Shaping a minibinder for phage NinH

A protein surface that mixes charged and nonpolar side chains poses a chemical problem: a binder has to cover the greasy parts without stripping water from charges it cannot pair. Here that surface belongs to the phage NinH protein from Enterobacterales, and the binder is a helical miniprotein of 77 residues.

Target sequence: MNAQLTTIPELLTLTRGNQTEAARKINSNRATIRKYARDFKATQHAIVNGVLMVYRGQLGQHKRNGHG

Starting binder: SEEEYAEAVKKHLKFMRRDLKKRPVKNPKDIKYLLRYLKEAQEEFNEKMKDSKKLRKIAAKEFKKVEKILKKYLAAQ

Folding the sequences together gives this model.
């Protein structure tokens, strides 16, 4: 089973810098997008199959959005 | 390490450049956001790499390549 991995910097490139769209794609918010926008090494976050994983603070916050 | 950080930034800039060439940006708001993003990323890079002029110069060339593409798109609007 393969998980898709990406980063918020890559997501921002794919959405042409549209923070609102980037946040929507991972069911997050613009503040979170800005927080990790320059985490190029992905040491503080990861996006796994469209779900944002962050160090320490996201276990209770990442919410699967039922748009599927 | 500083080398790993610089490599990660360089890889991202190359990814941006390739994607922007494949899918041009026309919305001025998006172009201006990306230009601001590049400026802020370069400022942070230069601060974190203040003791490594060589890495700053290498990265500056990559930052400029992406900036030129975005300015070209902005001017076309």
């Amino acid at each position: 089973m393969n998980a898709q991995l990406t980063t918020i910097p890559e997501l921002l490139t794919l959405t042409r810098g549209n923070q609102t769209e980037a946040a929507r794609k991972i069911n997050s918010n613009r503040a979170t997008i800005r927080k990790y926008a320059r985490d190029f090494k992905a040491t503080q976050h990861a996006i796994v199959n469209g779900v944002l994983m962050v160090y320490r603070g996201q276990l209770g916050q990442h919410k699967r959005n039922g748009h599927g | 390490s500083e080398e790993e950080y610089a490599e990660a930034v360089k890889k991202h800039l190359k990814f941006m450049r390739r994607d922007l060439k494949k899918r041009p940006v026309k919305n001025p708001k998006d172009i201006k956001y990306l230009l601001r993003y590049l400026k802020e990323a370069q400022e942070e890079f230069n601060e974190k790499m203040k003791d490594s002029k060589k890495l700053r110069k290498i990265a500056a060339k990559e930052f400029k390549k992406v900036e030129k593409i975005l300015k070209k798109y902005l001017a076309a609007q």

All structures and binding outcomes here are computed, not measured. Each variant is compared with the template, the best design so far, from which it is made.

Problem: The starting binder has no reliable modelled placement, so its contacts are unknown. I'm deciding whether to order p.Tyr37Gln with p.Glu40Arg, both in helix 2. Is this variant predicted to bind better or worse?

Solution: Worse; predicted binding drops. The variant cannot be placed reliably either, so contacts cannot show whether losing the ring or reversing the charge matters.

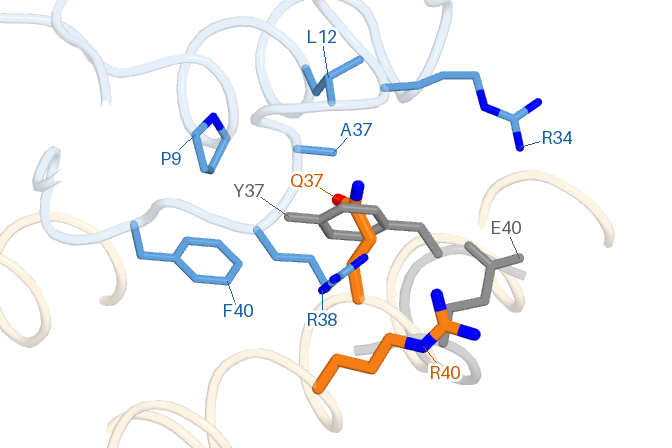
Binder edits p.Tyr37Gln and p.Glu40Arg near target Ala37, Arg38 and Phe40, with old side chains gray, new ones orange and target residues blue. Dashes in these pictures mark polar contacts in a single prediction; only those that persist from model to model count as bonds in the text.

Problem: Does p.Phe15Lys in helix 1, with p.Val25Glu in the following loop, compromise recognition of the target?

Solution: Yes, predicted recognition is compromised. Both edits trade nonpolar surface for charge, which may leave less to bury, but there is no dependable structure to check.

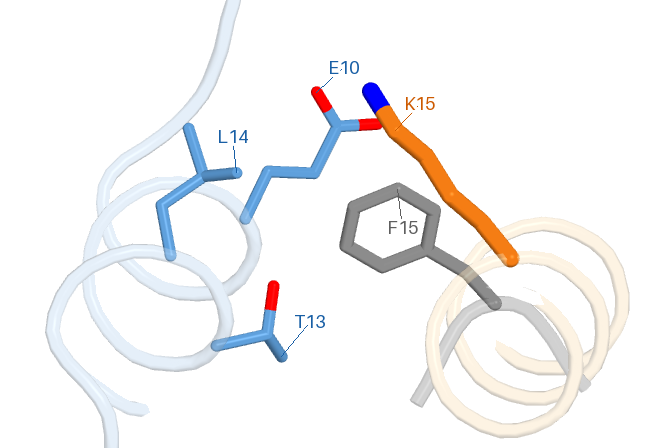
Binder edit p.Phe15Lys with target Glu10, Thr13 and Leu14.

Problem: True or false: p.Ala8Phe in helix 1, with p.Val25Trp in the loop, would cost some binding.

Solution: True, binding is predicted to fall. Adding aromatic bulk at these positions does not settle the binder on the target, and the cause of the loss is unclear.

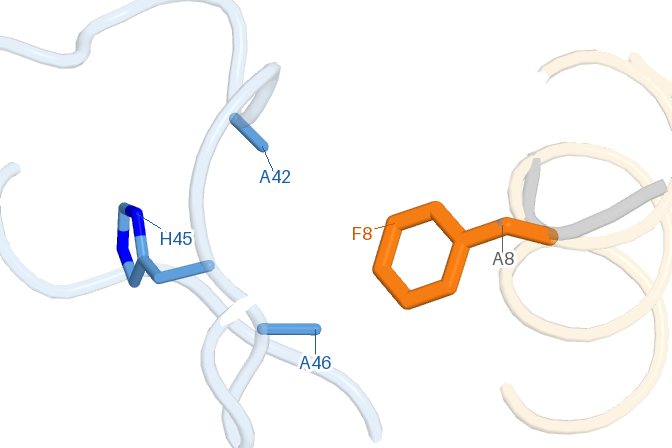
Binder edit p.Ala8Phe with target Ala42, His45 and Ala46, the old binder laid onto the new pose.

Problem: Does p.Glu44Lys, a charge reversal in helix 2, leave affinity intact?

Solution: No, predicted affinity drops. Placement remains uncertain, though an extra positive charge plausibly suits this arginine-rich target poorly.

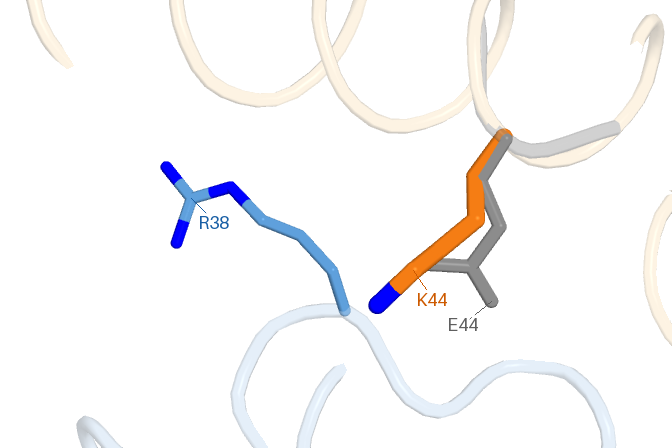
Binder edit p.Glu44Lys with target Arg38, the old binder laid onto the new pose.

Problem: Is the variant with p.Asp19Ser in helix 1 and p.Asp30Glu in helix 2 a stronger binder?

Solution: Yes, it is predicted to be stronger, and it becomes the template. The complex now has a well-defined arrangement. Binder Ser19 hydrogen-bonds to target Arg16 through both backbone and side chain, while binder Glu30 rests against the same arginine. Accommodating that residue may help, but this comparison cannot separate the edits.

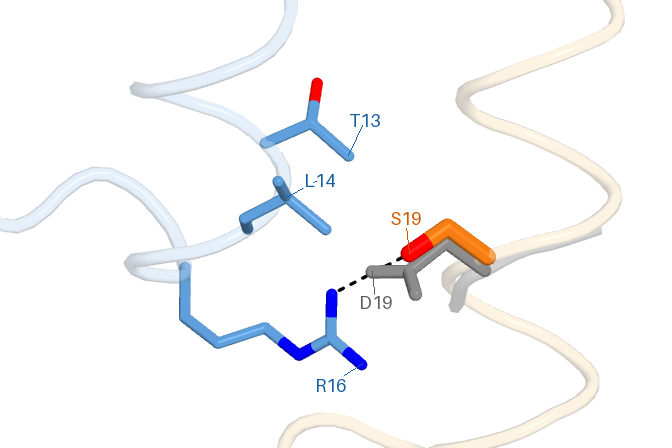
Binder edit p.Asp19Ser with target Thr13, Leu14 and Arg16.

Problem: Binder Arg23, in the loop, hydrogen-bonds to the backbone of target Leu14. It also lies against target Arg16, despite their like charges, and makes a backbone hydrogen bond to it. If I order p.Arg23Glu, should I expect better or worse binding?

Solution: Neither; predicted binding is about the same, and the template stays. Binder Glu23 keeps the contacts with target Arg16 and adds a salt bridge, but loses the bond to target Leu14. The gain and loss may cancel.

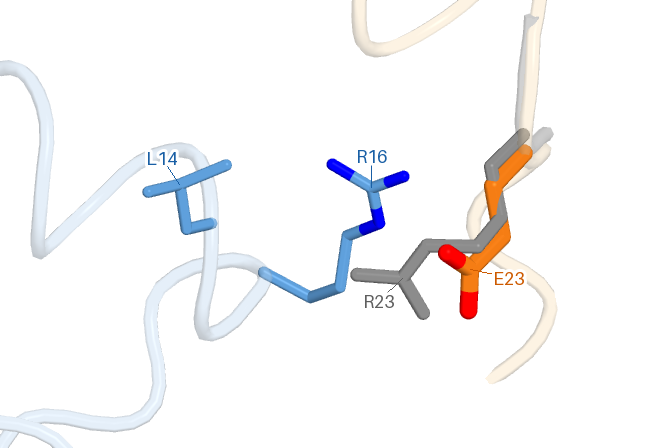
Binder edit p.Arg23Glu with target Leu14 and Arg16.

Problem: Binder Tyr37, in helix 2, sits against target Ala37 and Phe40 and hydrogen-bonds to that alanine's backbone. Does p.Tyr37Ile compromise recognition?

Solution: Yes, modelled recognition suffers, and the binder loses its defined position. Isoleucine is hydrophobic but lacks tyrosine's reach, flat ring and hydroxyl, which suggests that greasiness alone is insufficient here.

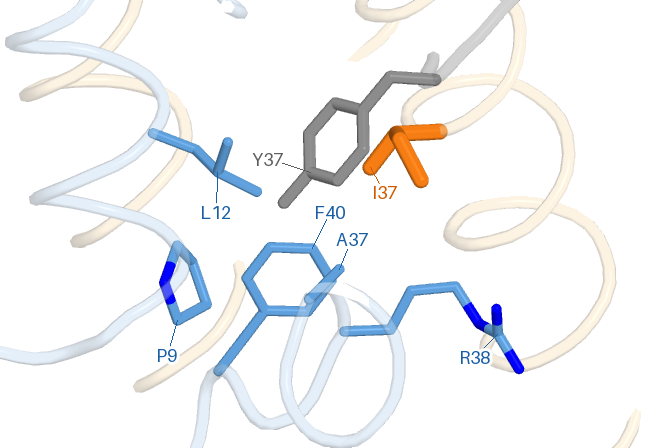
Binder edit p.Tyr37Ile with target Pro9, Leu12, Ala37, Arg38 and Phe40.

Problem: Binder Phe15 covers target Glu10, Thr13 and Leu14, while binder Tyr37 meets target Ala37 and Phe40. True or false: p.Phe15Lys with p.Tyr37Glu would cost some binding.

Solution: True, and the predicted loss is large, with no trustworthy complex left. Charged groups are costly to remove from water, so they probably substitute poorly for these packed rings. Each edit's share is unknown.

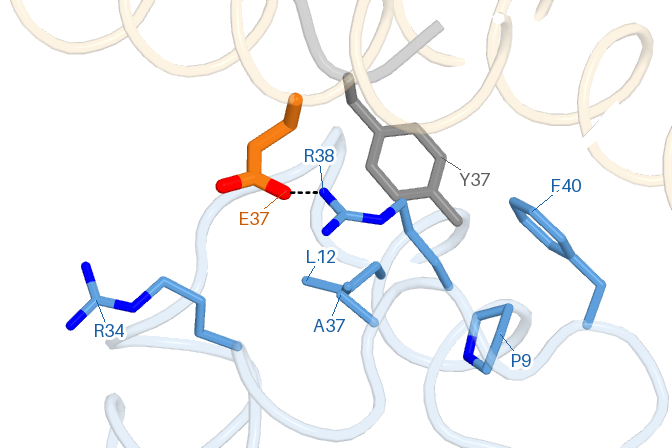
Binder edit p.Tyr37Glu with target Arg34, Ala37, Arg38 and Phe40.

Problem: Binder Ala41, in helix 2, touches target Arg38 and Phe40; binder Tyr73, in helix 3, makes no consistent target contact. Does p.Ala41Gly with p.Tyr73Leu leave affinity intact?

Solution: No, computed affinity drops. Binder Gly41 only grazes target Arg38, and binder Leu73 has no lasting target contact either. Elsewhere, binder Glu30 gains packing and a hydrogen bond with target Asn18, and binder Tyr37 reaches target Arg38, but binder Arg23 loses its bond to target Leu14. Glycine may weaken both the packing and its helix, although the helix 3 edit could also disturb the fold.

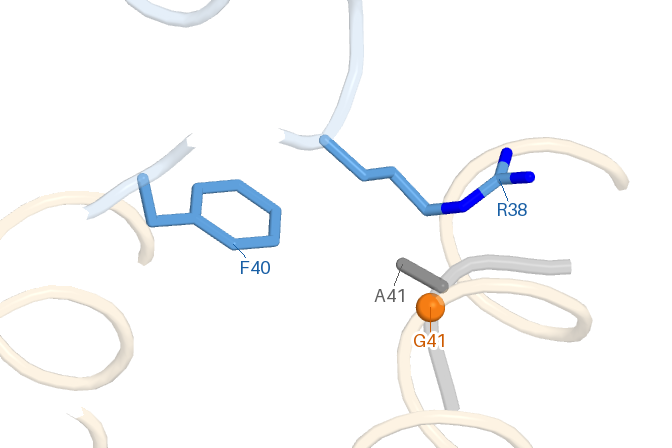
Binder edit p.Ala41Gly with target Arg38 and Phe40.

Problem: In helix 1, binder His12 contacts target Pro9 and Phe40, and binder Phe15 contacts target Glu10, Thr13 and Leu14. Does p.His12Asn with p.Phe15Tyr make a stronger binder?

Solution: No, it is predicted to be far weaker, and its placement becomes uncertain. Asparagine may fail to fill the space of the histidine ring, or the added tyrosine hydroxyl may crowd the target helix.

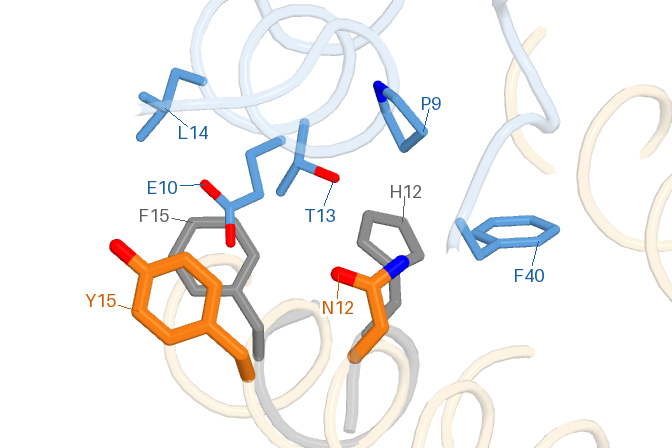
Binder edits p.His12Asn and p.Phe15Tyr with target Pro9, Glu10, Thr13, Leu14 and Phe40, the variant laid onto the template's pose.

Problem: Binder Val9, in helix 1, touches target Phe40, and binder Arg23 engages target Leu14 and Arg16. I'm considering an order for p.Val9Tyr with p.Arg23Leu. Is it expected to bind better or worse?

Solution: Much worse; predicted binding drops sharply, and no clear binding mode remains. Tyrosine may be too bulky beside target Phe40, and leucine cannot make side-chain hydrogen bonds. Either could contribute.

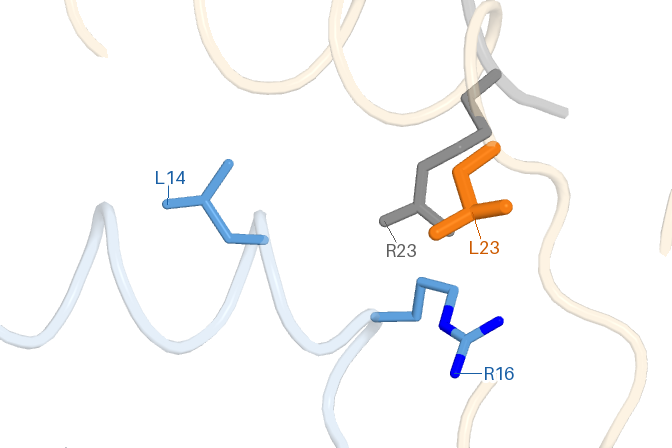
Binder edit p.Arg23Leu with target Leu14 and Arg16.

Problem: Binder Ala8, in helix 1, lies against target Phe40 and Lys41. Does p.Ala8Tyr compromise recognition?

Solution: Yes, recognition is compromised in the prediction. Binder Tyr8 touches the same residues, binder Glu4 gains a salt bridge with target Lys41, and binder Tyr37 gains contact with target Arg38. These contacts do not explain the loss; perhaps a small side chain lets the helix sit more comfortably.

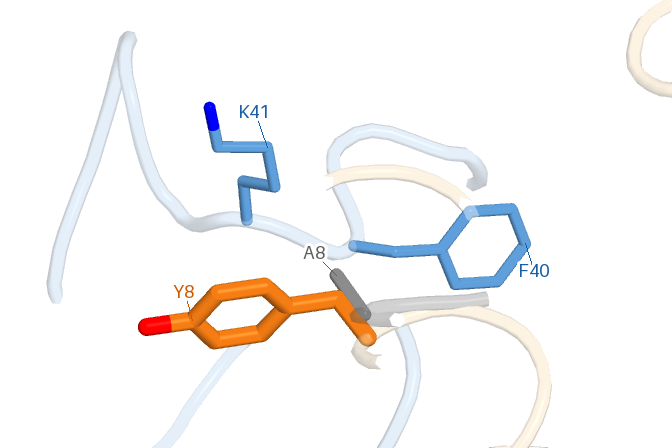
Binder edit p.Ala8Tyr with target Phe40 and Lys41.

Problem: Binder Val9 meets target Phe40, and binder Ser19 hydrogen-bonds to target Arg16. True or false: p.Val9Tyr with p.Ser19Ile would cost some binding.

Solution: True, some predicted binding is lost, along with a reliable placement. Crowding by the tyrosine is again plausible, but the serine hydroxyl disappears too, so neither edit can be blamed alone.

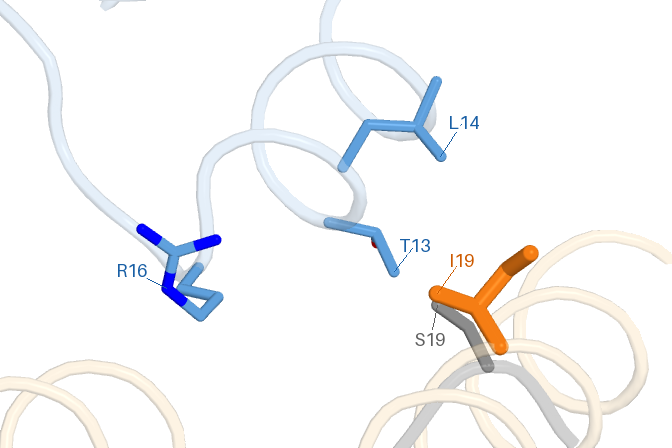
Binder edit p.Ser19Ile with target Thr13, Leu14 and Arg16.

Problem: Binder Glu30, in helix 2, leans on target Arg16. Does p.Glu30Asp, which restores the starting residue, leave affinity unchanged?

Solution: No, predicted affinity actually increases, and this variant becomes the template. Binder Asp30 settles against target Gly17 and Asn18, and binder Glu4 gains a salt bridge with target Lys41. With charge unchanged, the shorter side chain probably fits this target loop better. The template now differs from the start only by p.Asp19Ser, so that edit is enough for a predicted gain.

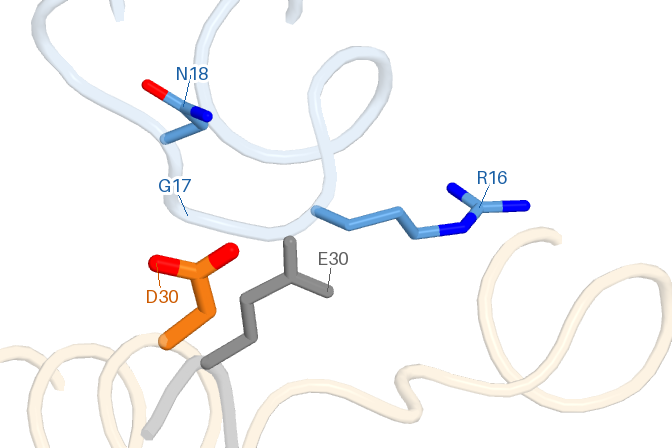
Binder edit p.Glu30Asp with target Arg16, Gly17 and Asn18.

Problem: Binder Leu34, in helix 2, covers target Arg16 and Gly17, while binder Val9 touches target Phe40. Is the variant with p.Val9Tyr and p.Leu34Met a stronger binder?

Solution: No, it is computed to be much weaker and cannot be positioned with confidence. Every variant containing p.Val9Tyr fares worse, which suggests limited room there. That edit never appears alone, however, and flexible methionine may also fit less well than leucine.

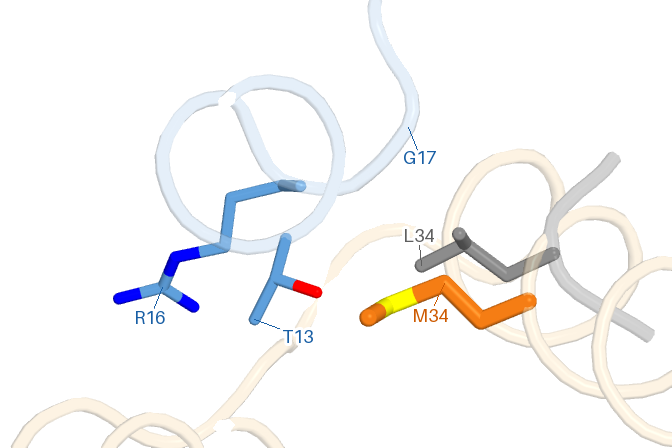
Binder edit p.Leu34Met with target Thr13, Arg16 and Gly17.

Problem: Binder Ser19 hydrogen-bonds to target Arg16, and binder Val25 presses on that arginine from the loop. I'm deciding whether to order p.Ser19Ile with p.Val25Ala. Is it predicted to bind better or worse?

Solution: Better; predicted binding improves, and both edits enter the template. Binder Ile19 nestles against target Thr13 and Leu14, binder Ala25 only brushes target Arg16, and binder Tyr33 gains contact with target Leu12. The hydrogen bonds from binder Ser19 and Arg23 to the target are gone. Nonpolar packing may outweigh them, or alanine may give target Arg16 more room; the edits are not separated. Since p.Ser19Ile also appears in a losing variant, its effect has to be read alongside the other changes.

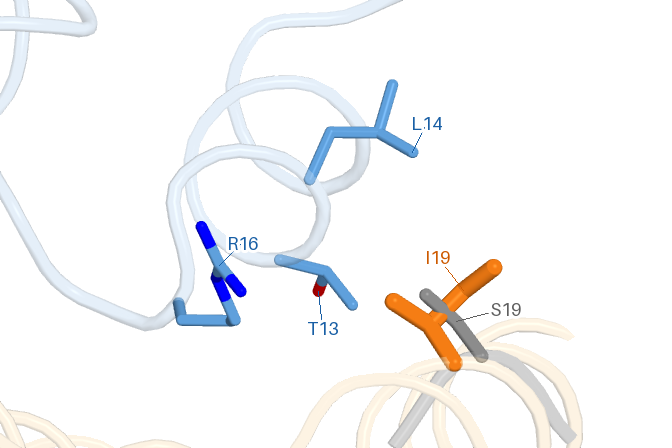
Binder edit p.Ser19Ile with target Thr13, Leu14 and Arg16.

This last template is the best design overall, with a confidently modelled interface and far better predicted binding than the start. Its net edits are p.Asp19Ile and p.Val25Ala.

Final binder: SEEEYAEAVKKHLKFMRRILKKRPAKNPKDIKYLLRYLKEAQEEFNEKMKDSKKLRKIAAKEFKKVEKILKKYLAAQ

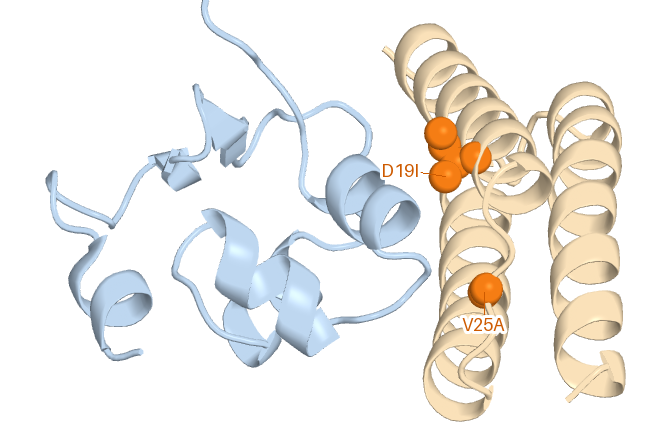
The final complex, with the target pale blue, the binder pale orange and side chains that differ from the start as orange spheres.

The predictions favor a closely fitted, largely nonpolar face formed by binder helices 1 and 2. Around target Phe40, they favor small side chains at binder Ala8, Val9 and Ala41, beside the rings of binder His12 and Tyr37. Single edits support alanine at position 8 and tyrosine at position 37, where it also hydrogen-bonds to the target backbone; the other preferences are inferred from paired edits.

Along the target helix bearing Thr13 and Leu14, the favored binder residues are hydrophobic Phe15, Met16 and Ile19. Binder Leu20, Arg23, Tyr33, Leu34 and the short acidic Asp30 cover the target stretch from Arg16 to Gln19. Binder Glu40 and Glu44 form salt bridges with target Arg38, which may explain why variants making them basic fare worse.

The predictions argue against those charge reversals, against large rings at binder positions 8 and 9, and against the tested replacements of binder His12, Phe15 and Tyr37. They also give no reason to count on an added salt bridge alone, since at this site it can accompany unchanged or even weaker predicted binding.